The target is the iron dependent repressor metal binding and dimerisation domain-containing protein from an Acidobacteriota bacterium.

Target sequence: MSDLRLVQIQNGEVQLTPMGSQRARDVVRRHRLAERLFKDTFSIDDSEAHTQACKFEHIISPELDQRICTFLGHPKTCPHGNPIPPGECCDGKPKG

Starting minibinder sequence: SAWRALARRLDLVPIVEESEIDGRPSRVVLIAGWVPSRGRPRLIAILATRDLDSGEVRIVAERGYDLLSPEERRIVEEKARELLAQ

Predicted complex (target, then binder):
């Protein structure tokens, strides 16, 4: 059973679940891959790339994020210099 | 806006959803980031919730809050409250 909840209450406090941590990392990865794609492939400026990535990140599936990452050559950083969380396709051996 | 500048610089990503917390329907906002730190990148996660029945709001600094300045924390918290109100 897959539980995609971001949060739970434990001992009266709201906490991020372990799956919620993974979801946060995944959505940041998809956002930053989308920025890389939009800027590198379609020459969209940084501000517009960020805006469009905010919309695009919600529809990117795990399979699609790996295919985009591979297409781009497993980039390490987004156009703003922030690190892209690695995915399974990158498993410690990117050539870049 | 100050939020737009910060979010673009740190590539912060808001996640908004409705969920149940302790059996009560709630709106949940997570502002997430993945930023450089000594050693290796660290997750930023700021949680905010609003109980949809009572309207009670909670803001919880979960992870990476120490990587934000006091002003950056204020900007993120204000954005989280804005997203909860929608």
């Amino acid at each position: 059973m897959s539980d995609l909840r971001l949060v739970q209450i434990q001992n009266g406090e709201v906490q991020l679940t372990p799956m919620g941590s993974q979801r946060a990392r995944d959505v940041v990865r998809r956002h930053r891959l989308a920025e890389r794609l939009f800027k590198d492939t379609f020459s969209i400026d940084d501000s517009e790339a960020h805006t469009q990535a905010c919309k695009f990140e919600h529809i990117i599936s795990p399979e699609l994020d790996q295919r985009i990452c591979t297409f781009l050559g497993h980039p390490k950083t987004c156009p703003h210099g922030n690190p892209i969380p690695p995915g399974e396709c990158c498993d410690g051996k990117p050539k870049g | 806006s100050a939020w737009r500048a910060l979010a673009r610089r740190l590539d912060l990503v808001p996640i908004v959803e409705e969920s149940e917390i302790d059996g009560r329907p709630s709106r949940v906002v997570l502002i997430a980031g993945w930023v450089p730190s000594r050693g290796r990148p660290r997750l930023i996660a700021i949680l905010a919730t609003r109980d949809l029945d009572s309207g009670e709001v909670r803001i919880v600094a979960e992870r990476g809050y120490d990587l934000l300045s006091p002003e950056e924390r204020r900007i993120v918290e204000e954005k989280a409250r804005e997203l909860l109100a929608q």

All structures and binding effects described here are computed predictions rather than measurements.

## Design 1: positions 17 and 62

In the starting binder, the first reference for comparison, E17 touches target L6 and forms a salt bridge with target R23, while E62 lies against target Q15 and L16. Is this binder improved by swapping E to L at position 17 and E to Q at position 62?

Result: It appears not; predicted binding worsens sharply, and the reference stays. No reliable bound structure emerges. Losing the salt bridge is a plausible cause, though either swap could be responsible.

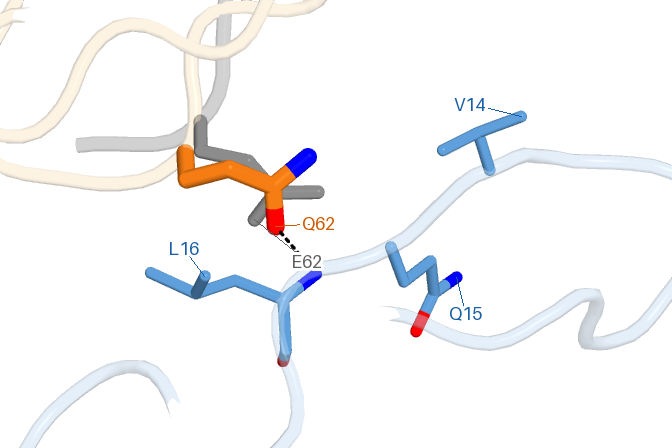
E to Q at position 62 beside target V14, Q15 and L16, with the old side chain gray, the new one orange and target residues blue. Dashes in these pictures mark polar contacts in a single prediction; the text follows the consensus of the predictions, so the two can differ.

## Design 2: positions 9 and 43

Binder R9 makes a backbone hydrogen bond to target N82, and binder L43 grazes target L16, S21, A24 and R25. Which direction does binding move with R to K at position 9 and L to K at position 43?

Result: Steeply downward in the prediction, with no convincing placement on the target. Both swaps are dropped. The first is conservative, so suspicion falls on lysine 43, which puts a charge near hydrophobic side chains and the target's positive R25.

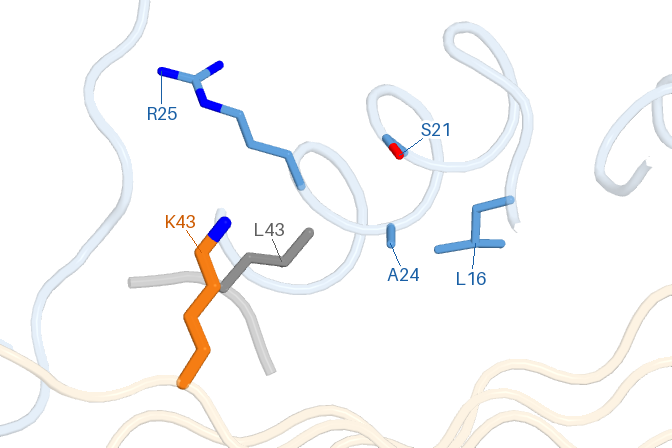
L to K at position 43, with target L16, S21, A24 and R25.

## Design 3: positions 14 and 17

Binder P14 brushes target E57, and binder E17 pairs with target R23. Is binding preserved, improved, or reduced following P to F at position 14 and E to R at position 17?

Result: Predicted binding is greatly reduced, and the reference holds. The complex is too uncertain to show new contacts. Arginine 17 may repel target R23, though replacing proline could also alter the strand.

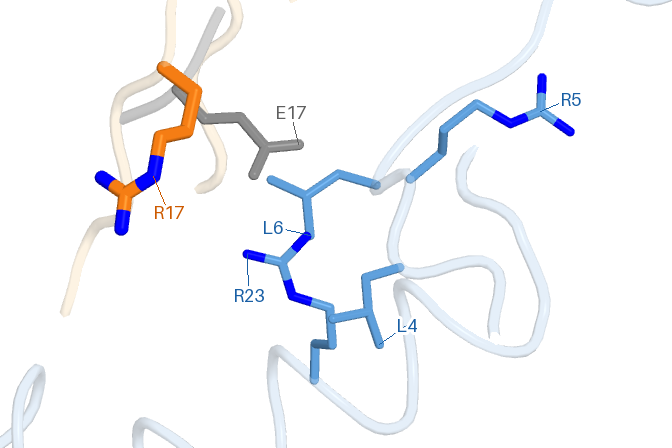
E to R at position 17, with target L4, R5, L6 and R23.

## Design 4: position 47

On the binder's third strand, L47 rests against target V7, Q15 and L16. Does swapping L to W at position 47 gain or lose affinity?

Result: It loses predicted affinity, so leucine stays. Tryptophan reaches the same residues, while binder V60 gains contact with target V14 and binder E62 loses target L16. The large ring probably fits this patch less comfortably.

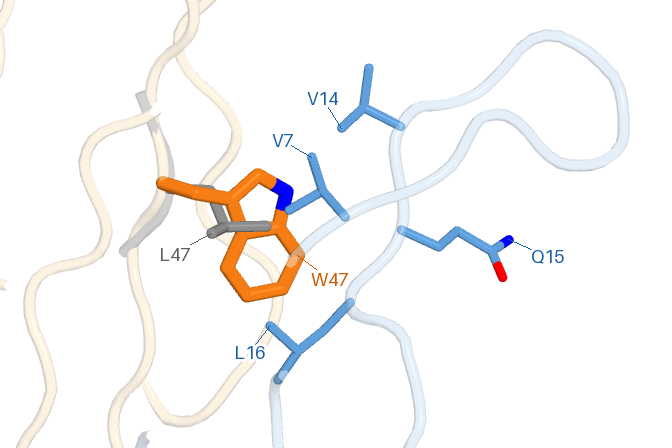
L to W at position 47, with target V7, V14, Q15 and L16.

## Design 5: positions 11 and 30

Binder loop residue D11 makes a salt bridge and backbone hydrogen bond with target R32, touches target H80 and hydrogen-bonds to target N82. Binder L30 meets target L6 and A24. Is the binder improved by D to Y at position 11 and L to F at position 30?

Result: It appears not; computed binding is far worse, and neither swap is kept. Either aromatic ring might crowd the interface, but there is no dependable structure to check.

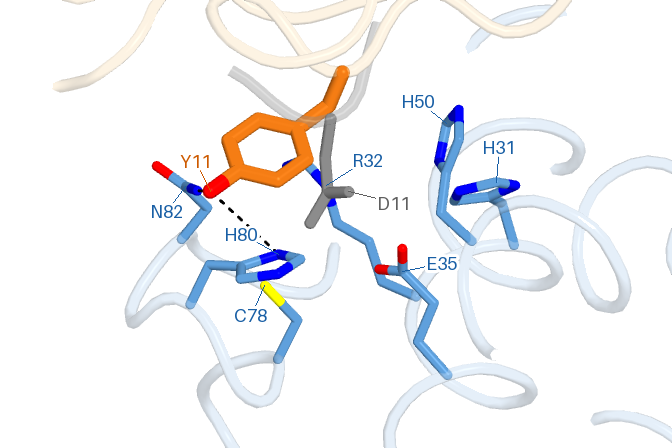
D to Y at position 11, with target H31, R32, E35, H50, C78, H80 and N82.

## Design 6: positions 11 and 15

Binder D11 pairs with target R32 but also sits near the target's like-charged E35. Binder I15 touches target V27. Which way does binding move with D to Q at position 11 and I to W at position 15?

Result: Downward, as modelled, leaving the reference in place. Q11 keeps the backbone bond without the salt bridge. W15 adds target R23 and H58, but binder E17 and L30 lose target L6, and binder V28 loses target V7. The added bulk may displace the sheet.

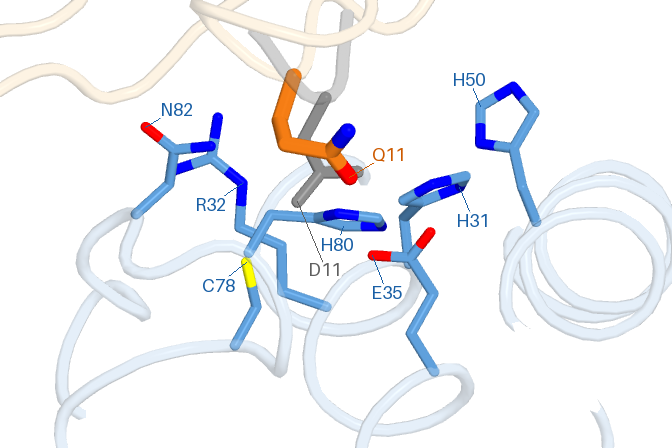
D to Q at position 11, with target H31, R32, E35, H50, C78, H80 and N82.

## Design 7: positions 11 and 34

Like D11, binder W34 makes a backbone hydrogen bond to target R32; it also lies against target R25, P83 and P85. Is binding preserved, improved, or reduced following D to G at position 11 and W to Y at position 34?

Result: Improved, by prediction, and this becomes the reference. G11 retains only its backbone bond, so the salt bridge seems dispensable. Y34 keeps its own backbone bond and contacts target P83, I84 and P85. Tyrosine may suit that loop better, and glycine may relieve repulsion from target E35; their contributions cannot be separated.

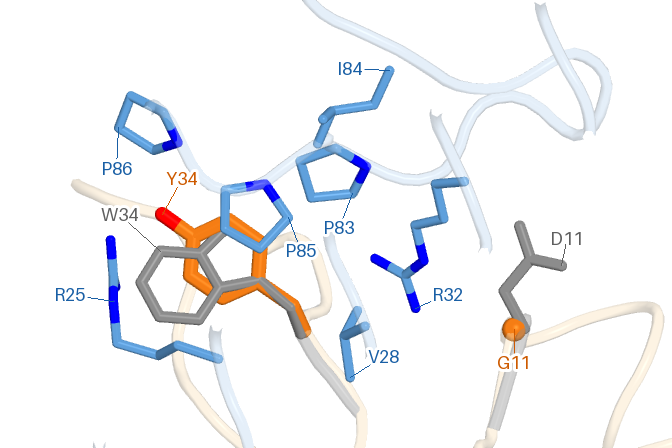
W to Y at position 34 and D to G at position 11, with target R25, V28, R32 and P83 through P86.

## Design 8: positions 8 and 60

In the binder's first helix, R8 touches target S47 and H50. Binder V60 only skims target V14. Does the design with R to E at position 8 and V to S at position 60 gain or lose affinity?

Result: It gains predicted affinity, and both swaps carry forward. E8 keeps those contacts and adds a hydrogen bond to target S47 and a backbone bond to target H80. Binder R4 now bonds to target S47 and T51. With S60 still peripheral, a better-seated helix is the likelier explanation.

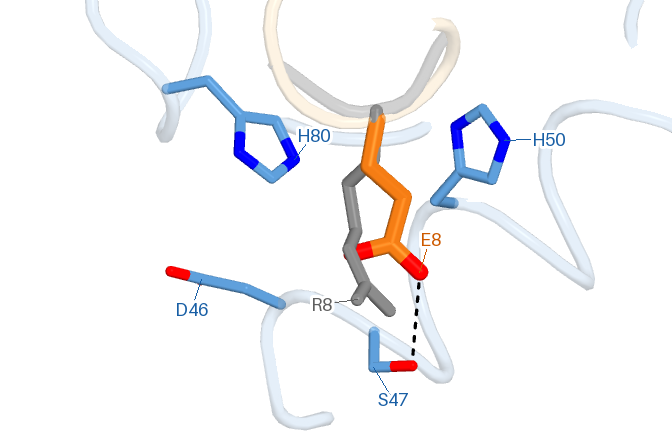
R to E at position 8, with target D46, S47, H50 and H80.

## Design 9: positions 13 and 15

Binder V13 nestles among target V27, V28, H31 and E57, and binder I15 also meets target V27. Is the binder improved by V to Y at position 13 and I to M at position 15?

Result: It appears not; modelled binding worsens, and both swaps are discarded. M15 still touches target V27. Y13 hydrogen-bonds to target R32 but loses V27 and E57, and the binder helix loses its bonds to target S47 and T51. Tyrosine may be too large here.

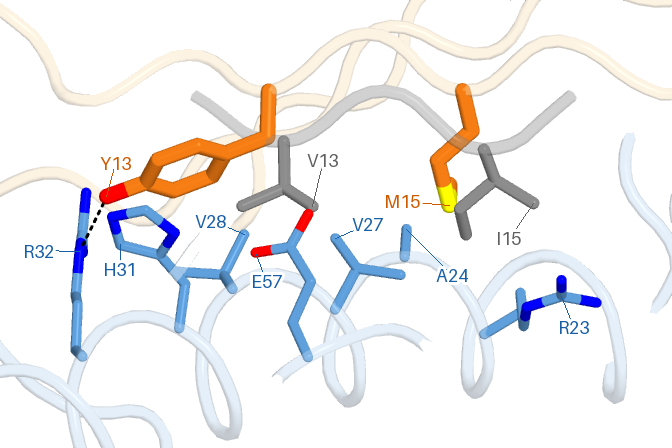
V to Y at position 13 and I to M at position 15, with target R23, A24, V27, V28, H31, R32 and E57.

## Design 10: position 4

Binder R4 hydrogen-bonds to target S47 and T51. Which direction does binding move with R to H at position 4?

Result: Nowhere; predicted binding stays about flat, and the reference keeps arginine. H4 makes no lasting target contact, while binder E8 gains packing against target H80. The arginine's bonds probably add little, as is common where water competes for surface groups.

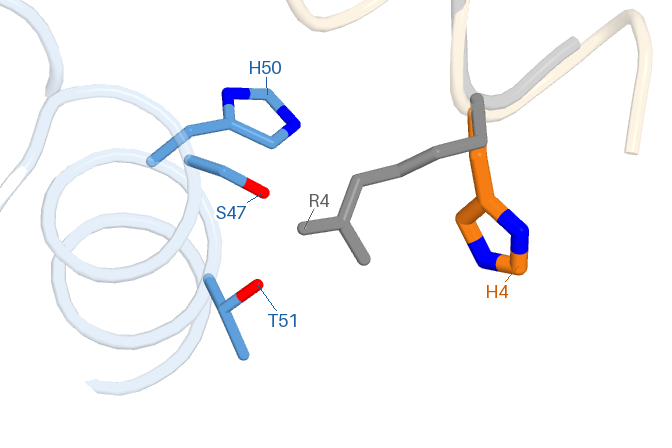
R to H at position 4, with target S47, H50 and T51.

## Design 11: positions 8 and 13

Binder E8 engages target S47, H50 and H80, while binder V13 contacts target V27, V28, H31 and E57. Is binding preserved, improved, or reduced following E to L at position 8 and V to Y at position 13?

Result: Reduced in the prediction, so the reference stands. L8 merely grazes target N82, and the bonds to target S47 and T51 vanish. Y13 again bonds to target R32 while giving up V27 and E57. The repeat casts suspicion on tyrosine, though losing the polar side chain at position 8 may also hurt.

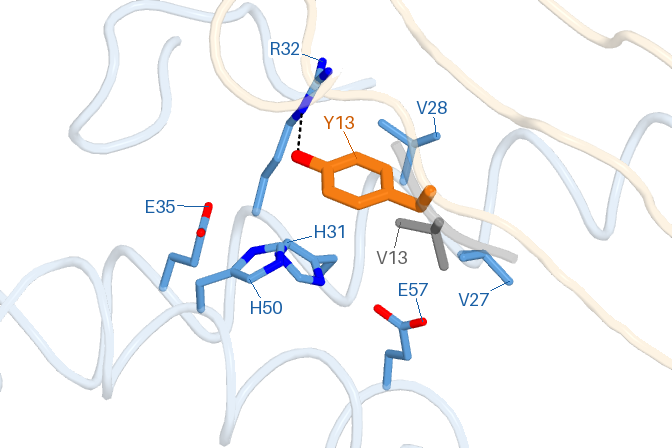
V to Y at position 13, with target V27, V28, H31, R32, E35, H50 and E57.

## Design 12: positions 10 and 60

Binder L10 makes a backbone hydrogen bond to target R32, and binder S60 scarcely reaches target V14. Is affinity gained or lost with L to T at position 10 and S to V at position 60?

Result: Neither; expected affinity is essentially unchanged, and the reference remains. T10 adds a backbone bond to target N82, and V60 stays marginal. Restoring valine without evident cost suggests that E8 drove the gain in design 8.

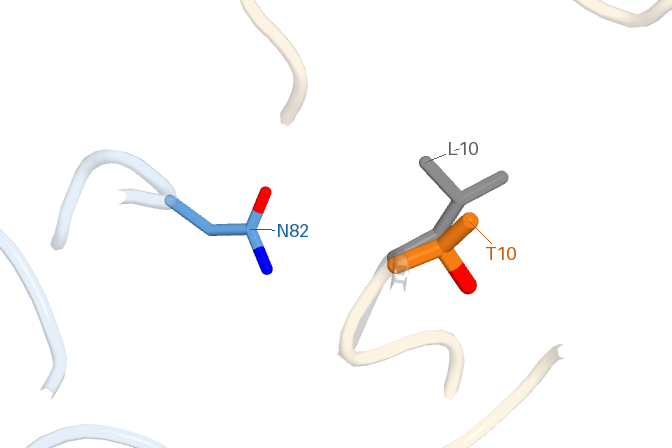
L to T at position 10, with target N82.

## Design 13: position 61

A61, on the binder's fourth strand, has no consistent contact with the target. Is the binder improved by A to I at position 61?

Result: It appears so; predicted binding strengthens, making this the reference. I61 also stays clear of the target. Binder V28 gains target L6, while binder R4 and R63 lose hydrogen bonds to target S47 and S21, respectively. These contacts do not explain the gain; isoleucine's preference for strands may steady the sheet.

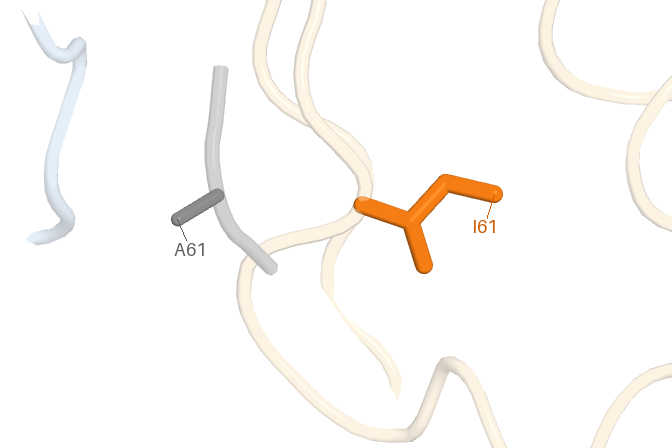
A to I at position 61, with no target residue near enough to draw.

## Design 14: positions 17 and 34

Binder E17 contacts target L6 and R23, and binder Y34 covers target P83, I84 and P85. Which way does binding move with E to R at position 17 and Y to E at position 34?

Result: Far downward, as computed, and neither swap survives. R17 puts a positive charge beside target R23. E34 keeps the backbone bond to target R32 and gains a salt bridge with target R25, but leaves the proline-rich loop. Repulsion and lost packing probably outweigh the new charge pair.

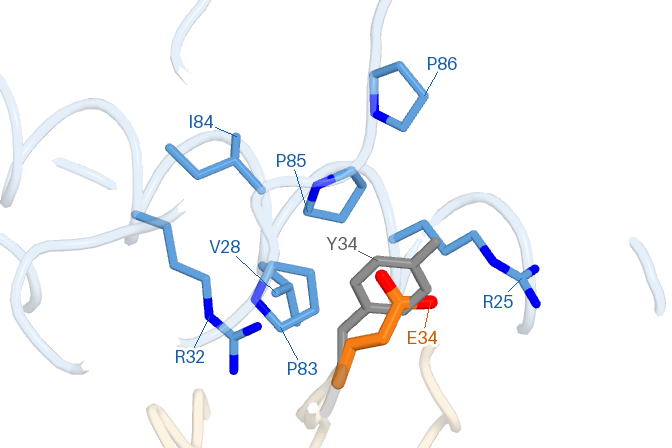
Y to E at position 34, with target R25, V28, R32 and P83 through P86.

## Design 15: positions 33 and 62

Binder G33 lightly touches target V28 and R32, and binder E62 rests on target Q15. Is binding preserved, improved, or reduced following G to A at position 33 and E to A at position 62?

Result: Predicted binding is reduced, so the reference is kept. A33 adds no firm contact, and A62 loses target Q15. Binder S60 bonds to the backbone of target V14, but binder I15 and V28 lose target L6. Either the shortened side chain or the added methyl group could shift the sheet.

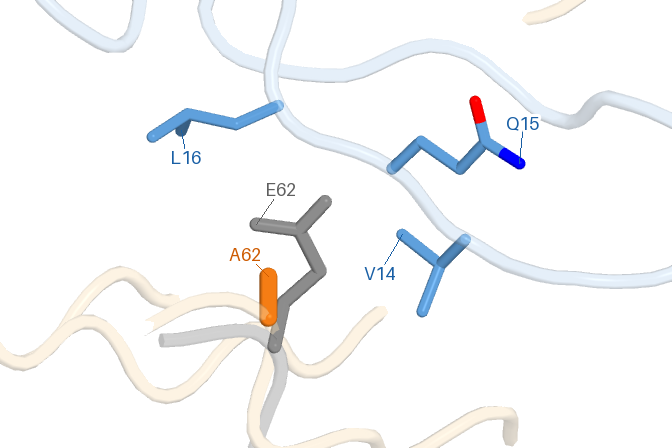
E to A at position 62, with target V14, Q15 and L16.

## Design 16: positions 9 and 20

Binder R9 has a backbone hydrogen bond to target N82, and binder E20 just brushes target R5. Does the design with R to Q at position 9 and E to Y at position 20 gain or lose affinity?

Result: Neither; modelled affinity is about the same, and the swaps are not adopted. Q9 keeps the backbone bond and Y20 remains at the fringe, suggesting that neither side chain matters much.

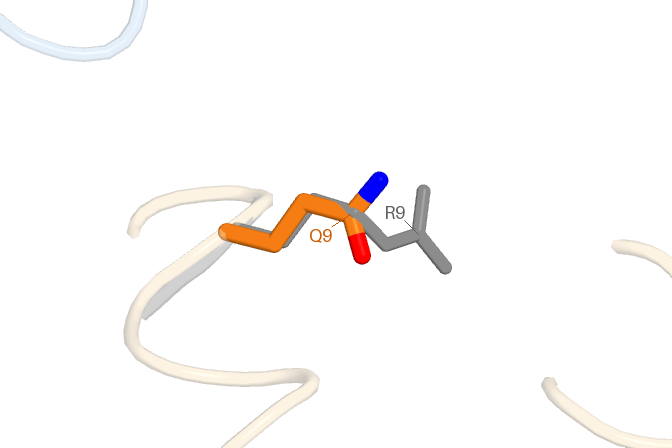
R to Q at position 9, with no target residue near enough to draw.

## Design 17: positions 35 and 40

Binder V35 grazes target P83, while binder loop residue R40 has no stable target contact. Is the binder improved by V to A at position 35 and R to A at position 40?

Result: It appears so; predicted binding improves, and both swaps are kept. Neither alanine adds a contact, although binder E8 regains its backbone bond to target H80. The local contacts leave the improvement unexplained.

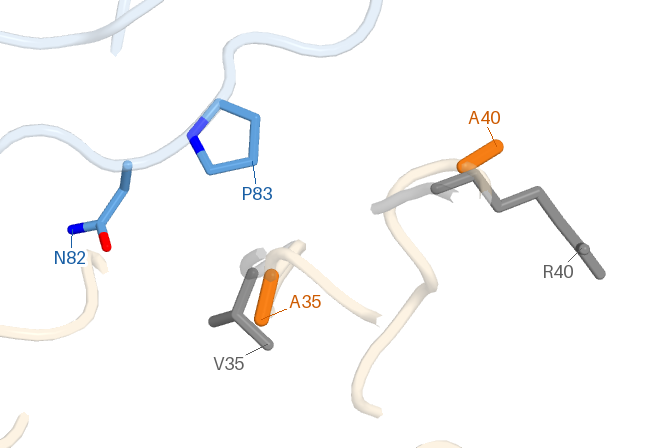
V to A at position 35 and R to A at position 40, with target N82 and P83.

## What the predictions favor

Design 17 is the best overall, with predicted binding far better than the starting binder's. It carries E8, G11, Y34, A35, A40, S60 and I61.

Final sequence: SAWRALAERLGLVPIVEESEIDGRPSRVVLIAGYAPSRGAPRLIAILATRDLDSGEVRISIERGYDLLSPEERRIVEEKARELLAQ

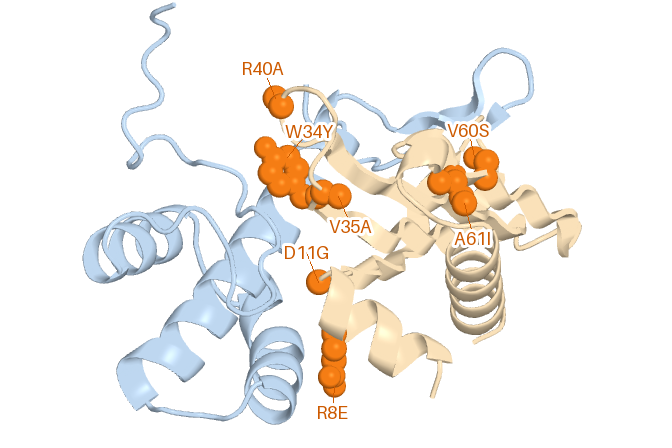
The final complex, with the target pale blue, the binder pale orange and side chains that differ from the start as orange spheres.

The predictions favor a binder sheet with modestly sized hydrophobic side chains: V13 against target V27, V28 and H31, I15 and L30 against target L6, and L47 against target V7 and L16. Beside these, they favor glutamate at position 17 opposite target R23, and probably at position 62 against target Q15.

Target R32 and N82 are held through backbone hydrogen bonds from binder positions 9 to 11 and 34. Around them, the best designs combine glycine at 11, an aromatic ring at 34 over target P83 to P85, and a hydrogen-bonding glutamate at 8 near target S47. Positions outside the interface can also help, as I61 shows.

The predictions argue against tryptophan at 47. Less directly, because the swaps come in pairs, they disfavor large rings at 11, 13, 15 and 30, arginine or leucine at 17, and charge at 34 or 43. A new hydrogen bond or salt bridge is not expected to repay the loss of close packing on this target.